User: The target is a BED-type domain-containing protein from the ant Trachymyrmex, and what stands out at its binding site is a strand tyrosine, a broad aromatic ring with a polar tip. I have a 67-residue minibinder, three helices, posed against it. What holds it there?
Target sequence: MANQEIEDNKIPVCRWMRRHYIEGAKFIAICSHCQIVIYYRNAYSILHHHLMEEHSEKLTEEQKIENKIHWTWDYFIPKANQKAICNLCSKIIKYHGNSYSLLINHLRRHRDK
Starting binder sequence: SLIEELIERLAEVGGMDEDMLEQFEAAIEEPLEIYRESGEDEDEIIRRQIRYLRLSLEILEEEAENN

The predicted pose of the binder on its target:
């Protein structure tokens, strides 16, 4: 469910960051605050950088230091040793570096309905 | 213009198809028209847009070198 919405042309970052942007064509985000157009492709950190540099007053202190900005982190709590706890079922999932495939595959199992 | 040059380079390095490029150009131009109508300083918005076009291009060019 959540995976299909993200794959259906939403910017693939977590909800708190995505709400500052209007989705343009694929890989294009438009800042809702200043209308700057960003071609982010696979470099999601540029979206965080823009908010930090131009709109920091709109971020919480936790958001300013956040480095886990992929949309999967809406559904997981990060733990030590590259483990994540699923908010939906409390199972512990191991992941490697910046690979999100294991997290995505786990969420597909919650695809209910 | 500089914006047009940066967009063209970004489209080449980033692999934009014609539809993506058209939407990208339209997305950049629309706010400029709004700022002209409101009387705000269009030059400030242009400078800001140029900065982020350059940043995106730098990131993509760096990825190409490392691959």
């Amino acid at each position: 469910m959540a995976n299909q919405e993200i794959e259906d042309n939403k910017i693939p970052v977590c909800r708190w960051m995505r709400r500052h942007y209007i989705e343009g064509a694929k890989f294009i985000a438009i800042c809702s605050h200043c209308q700057i157009v960003i071609y982010y492709r696979n470099a999601y950190s540029i979206l965080h950088h823009h908010l930090m540099e131009e709109h920091s007053e709109k971020l919480t202190e936790e958001q300013k230091i956040e480095n886990k900005i992929h949309w999967t982190w809406d559904y997981f709590i990060p733990k030590a040793n590259q483990k994540a706890i699923c908010n939906l079922c409390s199972k512990i999932i191991k992941y490697h570096g910046n690979s999100y495939s294991l997290l995505i595959n786990h969420l597909r199992r919650h695809r209910d309905k | 213009s500089l914006i047009e040059e940066l967009i063209e380079r970004l489209a080449e390095v980033g692999g934009m198809d014609e539809d993506m490029l058209e939407q990208f150009e339209a997305a950049i131009e629309e706010p400029l028209e709004i700022y002209r109508e409101s009387g705000e300083d269009e030059d400030e918005i242009i400078r800001r847009q140029i900065r982020y076009l350059r940043l995106s291009l730098e990131i993509l060019e760096e990825e190409a070198e490392n691959n």

Advisor: That tyrosine is the target's Tyr39. Binder residues Leu10, Met16, Phe24 and Leu60 pack on it, Gly14 hydrogen-bonds to it through its backbone, and Ser56 hydrogen-bonds to its backbone. Nearby, binder helix 3 crosses the target's Ile36, Val37 and Ile46 and reaches the acidic Glu54. Every structure here, and every gain, loss or tie, is a computed estimate, not a measurement.

User: Start with Leu10→Met, in helix 1. How does that variant compare?

Advisor: Predicted binding is weaker, so Leu10 stays. Both side chains pack on the target's Tyr39. The variant loses Gly14's backbone hydrogen bond to Tyr39, which may contribute, yet Arg48 and Tyr52 gain contacts. The contacts alone don't settle it.

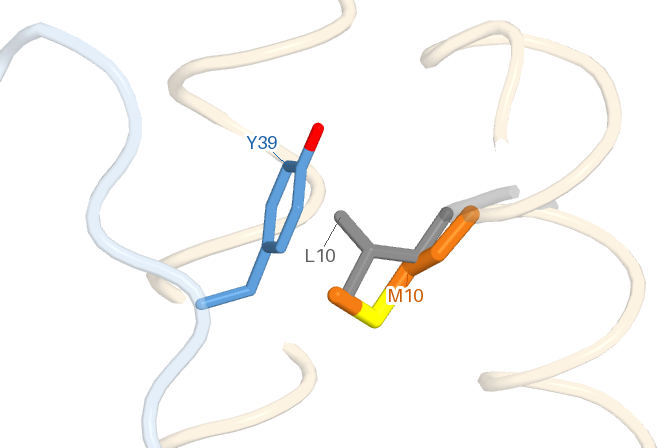
Leu10→Met beside the target's Tyr39, with the old side chain gray, the new one orange and the target blue. The close-ups each come from a single predicted structure, whose polar contacts are dashed; the text follows the consensus of the predictions, so the two can differ.

User: What about four edits together in helix 3: Ile45→Ala, Tyr52→Arg, Leu55→Asp and Leu60→Pro?

Advisor: Predicted binding is much weaker, and the starting design remains the best so far. Tyr52 had packed on the target's Ile36, His50 and Glu54, with hydrogen bonds to the last two; Leu55 packed on Ile46, Leu60 on Tyr39 and Arg41, and Ile45 only grazed Ile36. The variant has no reliable predicted arrangement. A charged Asp in place of greasy Leu55 probably suits Ile46 poorly, but the edits can't be separated.

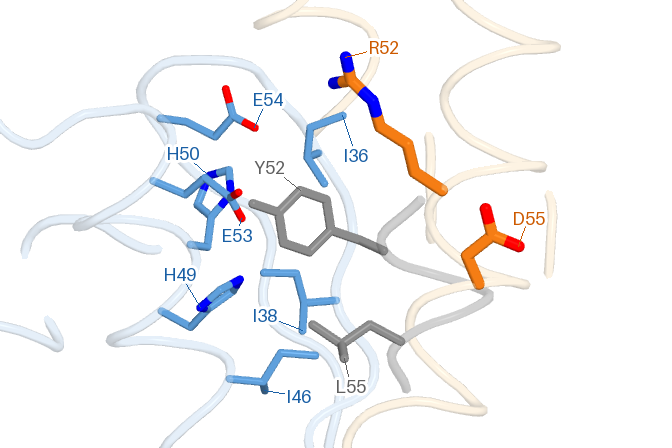
Tyr52→Arg and Leu55→Asp, laid onto the earlier design's pose, near the target's Ile36, Ile38, Ile46, His49, His50, Glu53 and Glu54.

User: Now a lone edit, Arg48→Trp, also in helix 3.

Advisor: It makes predicted binding much weaker, so Arg48 is kept. Arg48 packs along the target's Ile36; with Trp, the model no longer places the binder dependably. Trp's bulky, rigid ring may be hard to fit here.

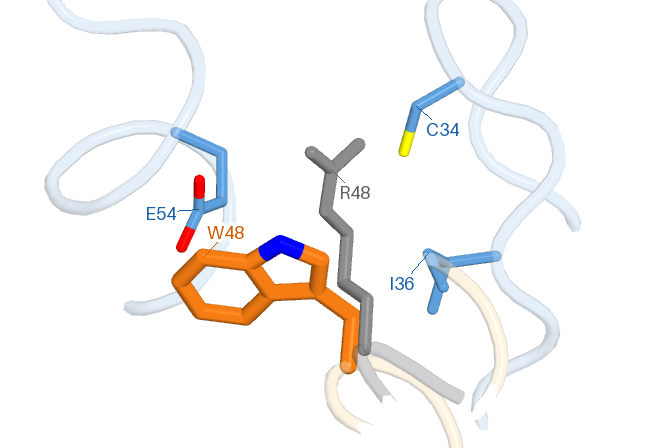
Arg48→Trp near the target's Cys34, Ile36 and Glu54.

User: Next, Met20→Tyr in helix 2 with Arg48→Ser, Gln49→Ile and Ile59→Phe in helix 3?

Advisor: Much weaker predicted binding again; none of the four is carried forward. Gln49 had packed on the target's Ile36 and Val37 and hydrogen-bonded to Val37's backbone. Ile59 packed on Ala43 and Ile46, Arg48 on Ile36, while Met20 made only slight contact. No trustworthy pose replaces these. Ile cannot make Gln49's side-chain hydrogen bond, a likely cost, though its share is unknown.

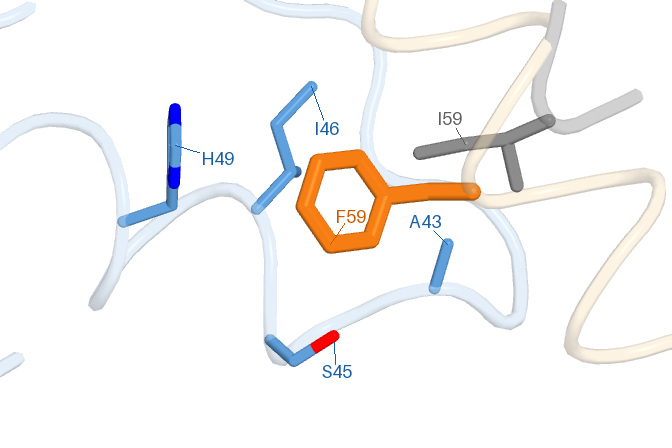
Ile59→Phe near the target's Ala43, Ser45, Ile46 and His49.

User: And Leu10→Met, Met16→Trp, Gln49→Phe and Leu60→Ile as one variant?

Advisor: Predicted binding is much weaker, and the best design so far is unchanged. Leu10, Met16 (in the loop after helix 1) and Leu60 all touch the target's Tyr39, so three edits alter its surroundings at once. Phe at 49 also lacks the polar group that Gln49 offers Val37's backbone. Either change could matter, but the predicted complex is too uncertain to say.

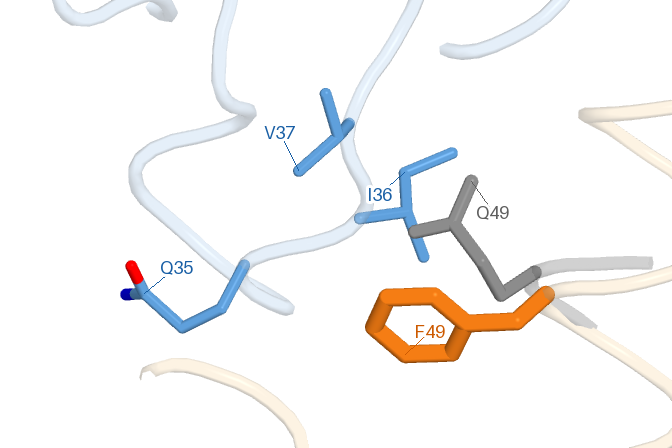
Gln49→Phe near the target's Gln35, Ile36 and Val37.

User: Consider Gly14→Arg, at the end of helix 1.

Advisor: That single edit leaves predicted binding much weaker, so Gly14 stays. Gly14 has no side chain, and its backbone hydrogen-bonds to the target's Tyr39 and Arg41. The variant yields no dependable interface. A long, positively charged side chain probably crowds this spot and repels Arg41.

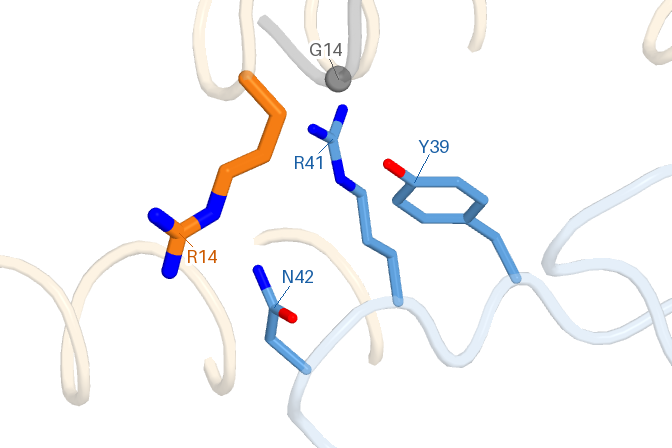
Gly14→Arg near the target's Tyr39, Arg41 and Asn42.

User: How about Leu10→Ser, Met16→Tyr, Gln49→Phe and Leu55→Met?

Advisor: Predicted binding is much weaker, and none of these edits is kept. Here the contacts can be followed. Ser10 loses its hold on the target's Tyr39, Tyr16 still packs there, and Phe49 packs on Ile36 and Val37 without Gln49's hydrogen bond. Met55 keeps Ile46 and adds His49. Small, polar Ser is probably a poor partner for Tyr39's ring, but the drop belongs to the group.

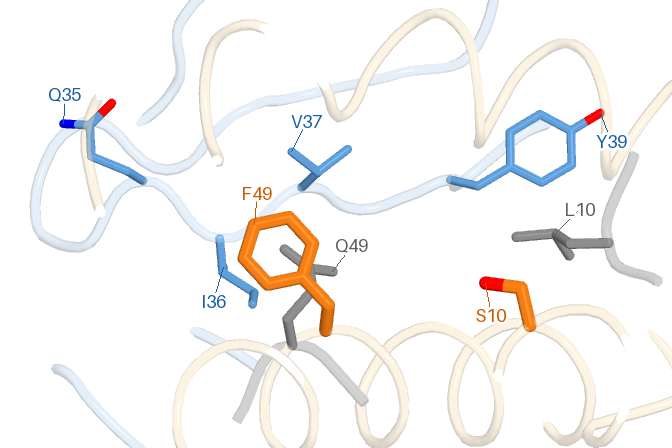
Gln49→Phe and Leu10→Ser near the target's Gln35, Ile36, Val37 and Tyr39.

User: Take Leu55→Tyr alone, in the middle of helix 3.

Advisor: Predicted binding is weaker, and Leu55 remains. Yet Tyr55 gains contacts: it still packs on the target's Ile46, adds His49 and Glu53, and hydrogen-bonds to Glu53. Meanwhile Gln49 stops packing on Ile36 and Ser56 on Tyr39. Perhaps the larger ring disturbs its neighbors, costing more than it brings.

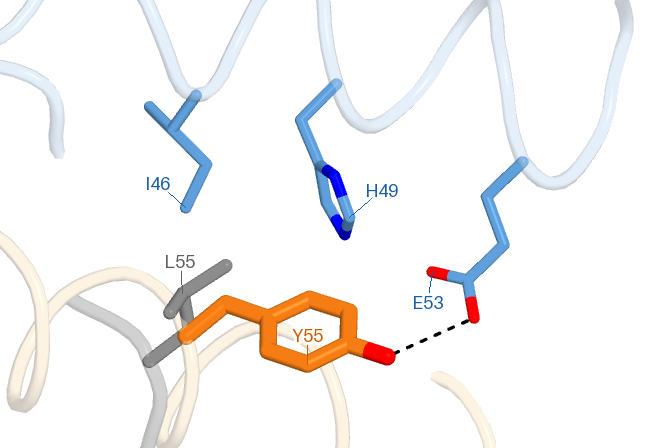
Leu55→Tyr near the target's Ile46, His49 and Glu53.

User: Then Tyr35→Trp in helix 2, with Arg51→Gln, Tyr52→Phe and Ile59→Val in helix 3?

Advisor: Much weaker predicted binding, so all four are dropped. Arg51 had formed a salt bridge with the target's Glu54, and Tyr52 hydrogen-bonded to His50 and Glu54. Gln has no charge and Phe no hydroxyl, so both lose polar options beside an acidic residue. That is a plausible cause, but no clear pose survives to test it, and Trp35 and Val59 changed too.

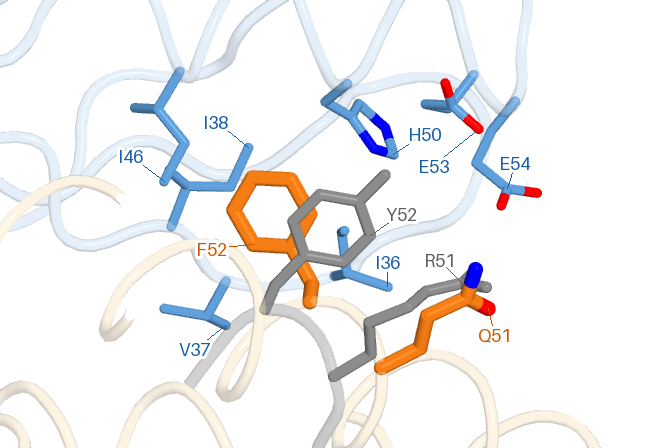
Tyr52→Phe and Arg51→Gln near the target's Ile36, Val37, Ile38, Ile46, His50, Glu53 and Glu54.

User: What do Met16→Leu, Met20→Trp, Ile28→Phe and Tyr52→Asp do together?

Advisor: They make predicted binding much weaker, leaving the starting design in front. Met16 packs on the target's Tyr39 and Ile28, in helix 2, on Val37; Tyr52 spans Ile36, His50 and Glu54. The model finds no convincing replacement interface. Asp52 would put negative charge near Glu53 and Glu54, a likely repulsion, though the other edits may share the blame.

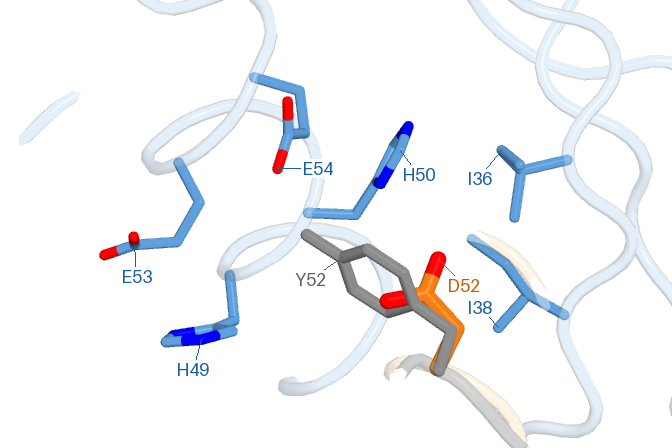
Tyr52→Asp near the target's Ile36, Ile38, His49, His50, Glu53 and Glu54.

User: Back to helix 1, with Leu10→Ala by itself?

Advisor: Predicted binding is weaker, so Leu10 stays. Ala10 no longer holds steady contact with the target's Tyr39, probably because its side chain is too small. Leu55 gains packing on His49, evidently not enough to compensate.

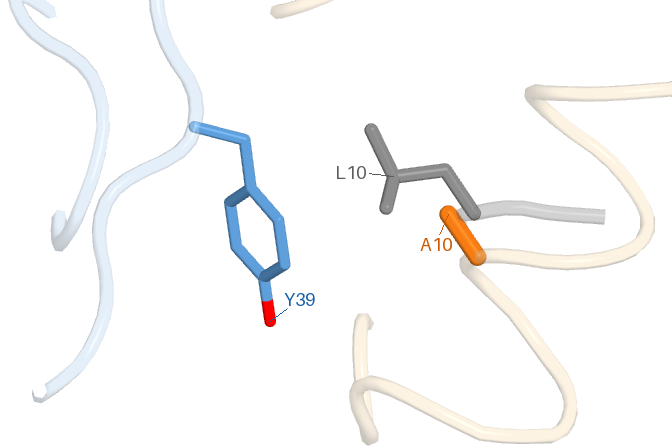
Leu10→Ala beside the target's Tyr39.

User: Try Gly14→Pro, Ile28→Thr, Pro31→Ala and Arg48→Trp.

Advisor: Predicted binding is much weaker, and nothing carries forward. Pro lacks the backbone hydrogen that Gly has, Thr28 is more polar than the Ile that packed on the target's Val37, and Ala31 is smaller than the Pro that packed on Gln35. Trp48 alone is already much weaker, so it may account for much of this; the rest stays unresolved without a reliable pose.

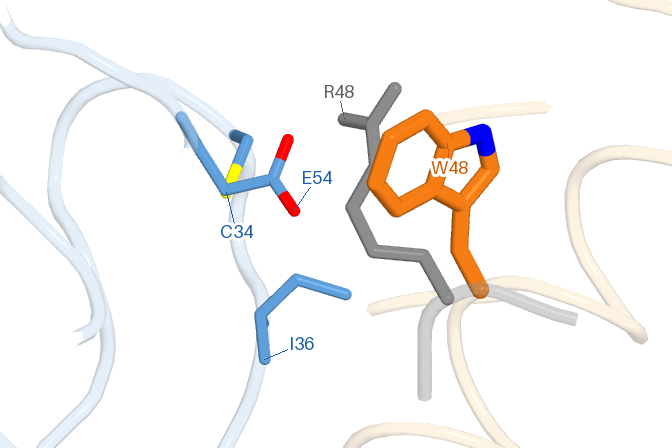
Arg48→Trp, laid onto the earlier design's pose, near the target's Cys34, Ile36 and Glu54.

User: Now Ile45→Phe alone, near the start of helix 3.

Advisor: Predicted binding is stronger, and this variant becomes the best design so far. Ile45 scarcely met the target's Ile36, whereas Phe45 packs on both Gln35 and Ile36. The larger aromatic side chain probably covers more of this strand. Tyr52 also gains a hydrogen bond to Glu53. Phe45 is carried forward.

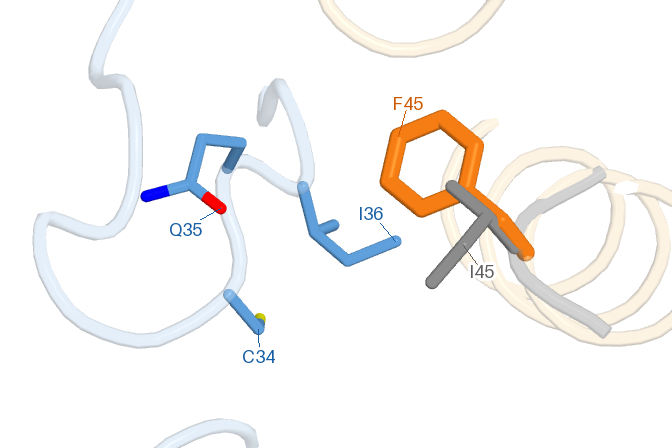
Ile45→Phe near the target's Cys34, Gln35 and Ile36.

User: On top of Phe45, what about Gly14→Ala, Pro31→Ser, Leu55→Met and Ile59→Ala?

Advisor: Predicted binding is stronger again, so all four edits join Phe45 in the best design so far. Ala14 packs on the target's Tyr39 and keeps the backbone hydrogen bond to Arg41, though not the one to Tyr39. Ser31 adds a side-chain hydrogen bond to Gln35's backbone, and Met55 holds Ile46 while reaching His49. Ala59 barely meets Ala43, and Tyr52 loses its bond to Glu53. The new polar and greasy contacts probably outweigh the losses, but no single edit can claim the gain.

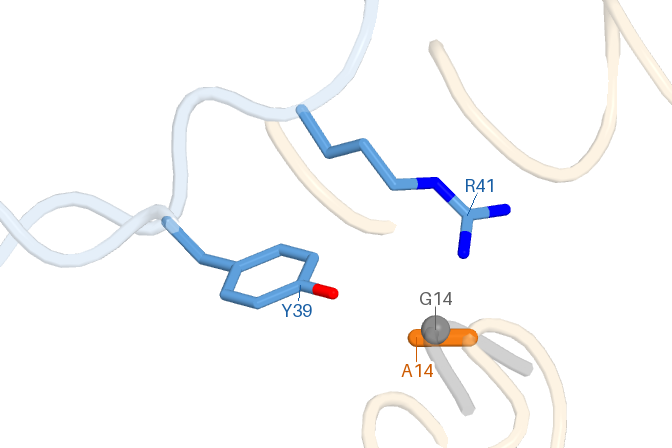
Gly14→Ala near the target's Tyr39 and Arg41.

User: From there, Met20→Glu, Ala27→Gln, Glu42→Val and Ser56→Ala?

Advisor: Predicted binding is essentially unchanged, so the best design so far stands. Glu20 swaps packing on the target's Ala25, Lys26 and Ile28 for a salt bridge with Lys26. Gln27 leaves Val37, packs on Gly24 and hydrogen-bonds to Ala25's backbone. Ala56 loses Ser56's hydrogen bond to Tyr39's backbone, and position 42 touches nothing steadily either way. New polar contacts may offset the losses.

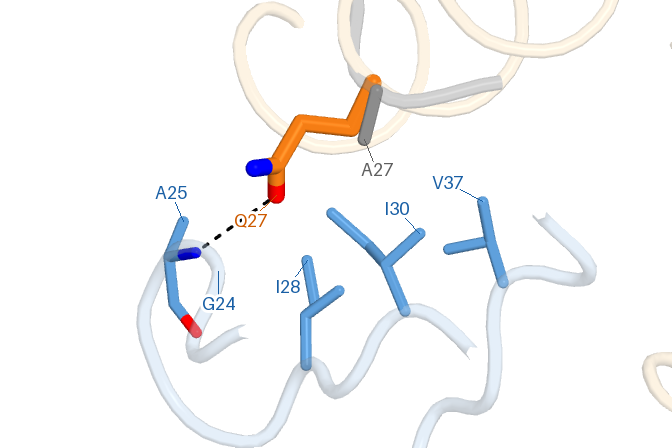
Ala27→Gln near the target's Gly24, Ala25, Ile28, Ile30 and Val37.

User: And Arg48→Ile, alone, on the same design?

Advisor: Predicted binding shows no real change, so Arg48 is retained. In this design Arg48 packs on the target's Cys34 and Ile36 and forms a salt bridge with Glu54. Ile48 keeps only Ile36, and Tyr52 trades its Glu54 contacts for packing on His49. Ile's greasy fit against Ile36 may make up for the lost charge.

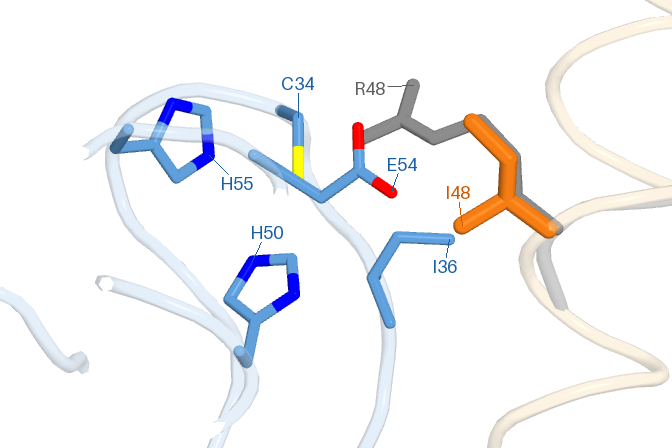
Arg48→Ile near the target's Cys34, Ile36, His50, Glu54 and His55.

User: So which design finishes best overall?

Advisor: The one carrying Gly14→Ala, Pro31→Ser, Ile45→Phe, Leu55→Met and Ile59→Ala. Its predicted binding is much stronger than the starting design's.
Final binder sequence: SLIEELIERLAEVAGMDEDMLEQFEAAIEESLEIYRESGEDEDEFIRRQIRYLRMSLEALEEEAENN

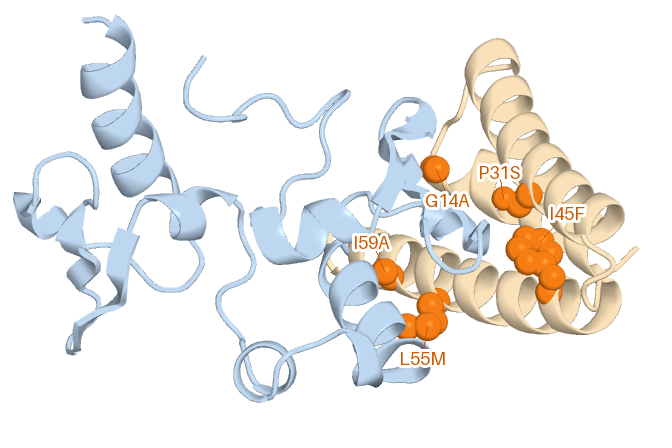
The whole final complex, target pale blue and binder pale orange, with the side chains that differ from the start as orange spheres.

User: What, then, does this target want from a binder?

Advisor: The predictions favor a greasy cluster around the target's Tyr39, with Leu at position 10: Met and Ala are each weaker there alone. Position 14 wants something small; Ala sits in a stronger group, while Arg alone is much weaker. Along the strand, Phe45 is the clearest single gain, covering Gln35 and Ile36. Position 48 tolerates Arg or Ile, but Trp is best avoided.

Other lessons are less certain because edits came together. Gln49, which bonds to Val37's backbone, and Tyr52, which combines packing with hydrogen bonds to His50 and Glu54, look worth keeping: every variant changing either is much weaker, always in company. Arg51 suits acidic Glu54 on charge grounds. At position 55, Tyr alone is weaker, while Met appears in both a much weaker group and a stronger one, so it depends on its partners. Ser31 is promising but unproven alone, and positions 20, 27 and 56 accept a joint change without clear gain or loss.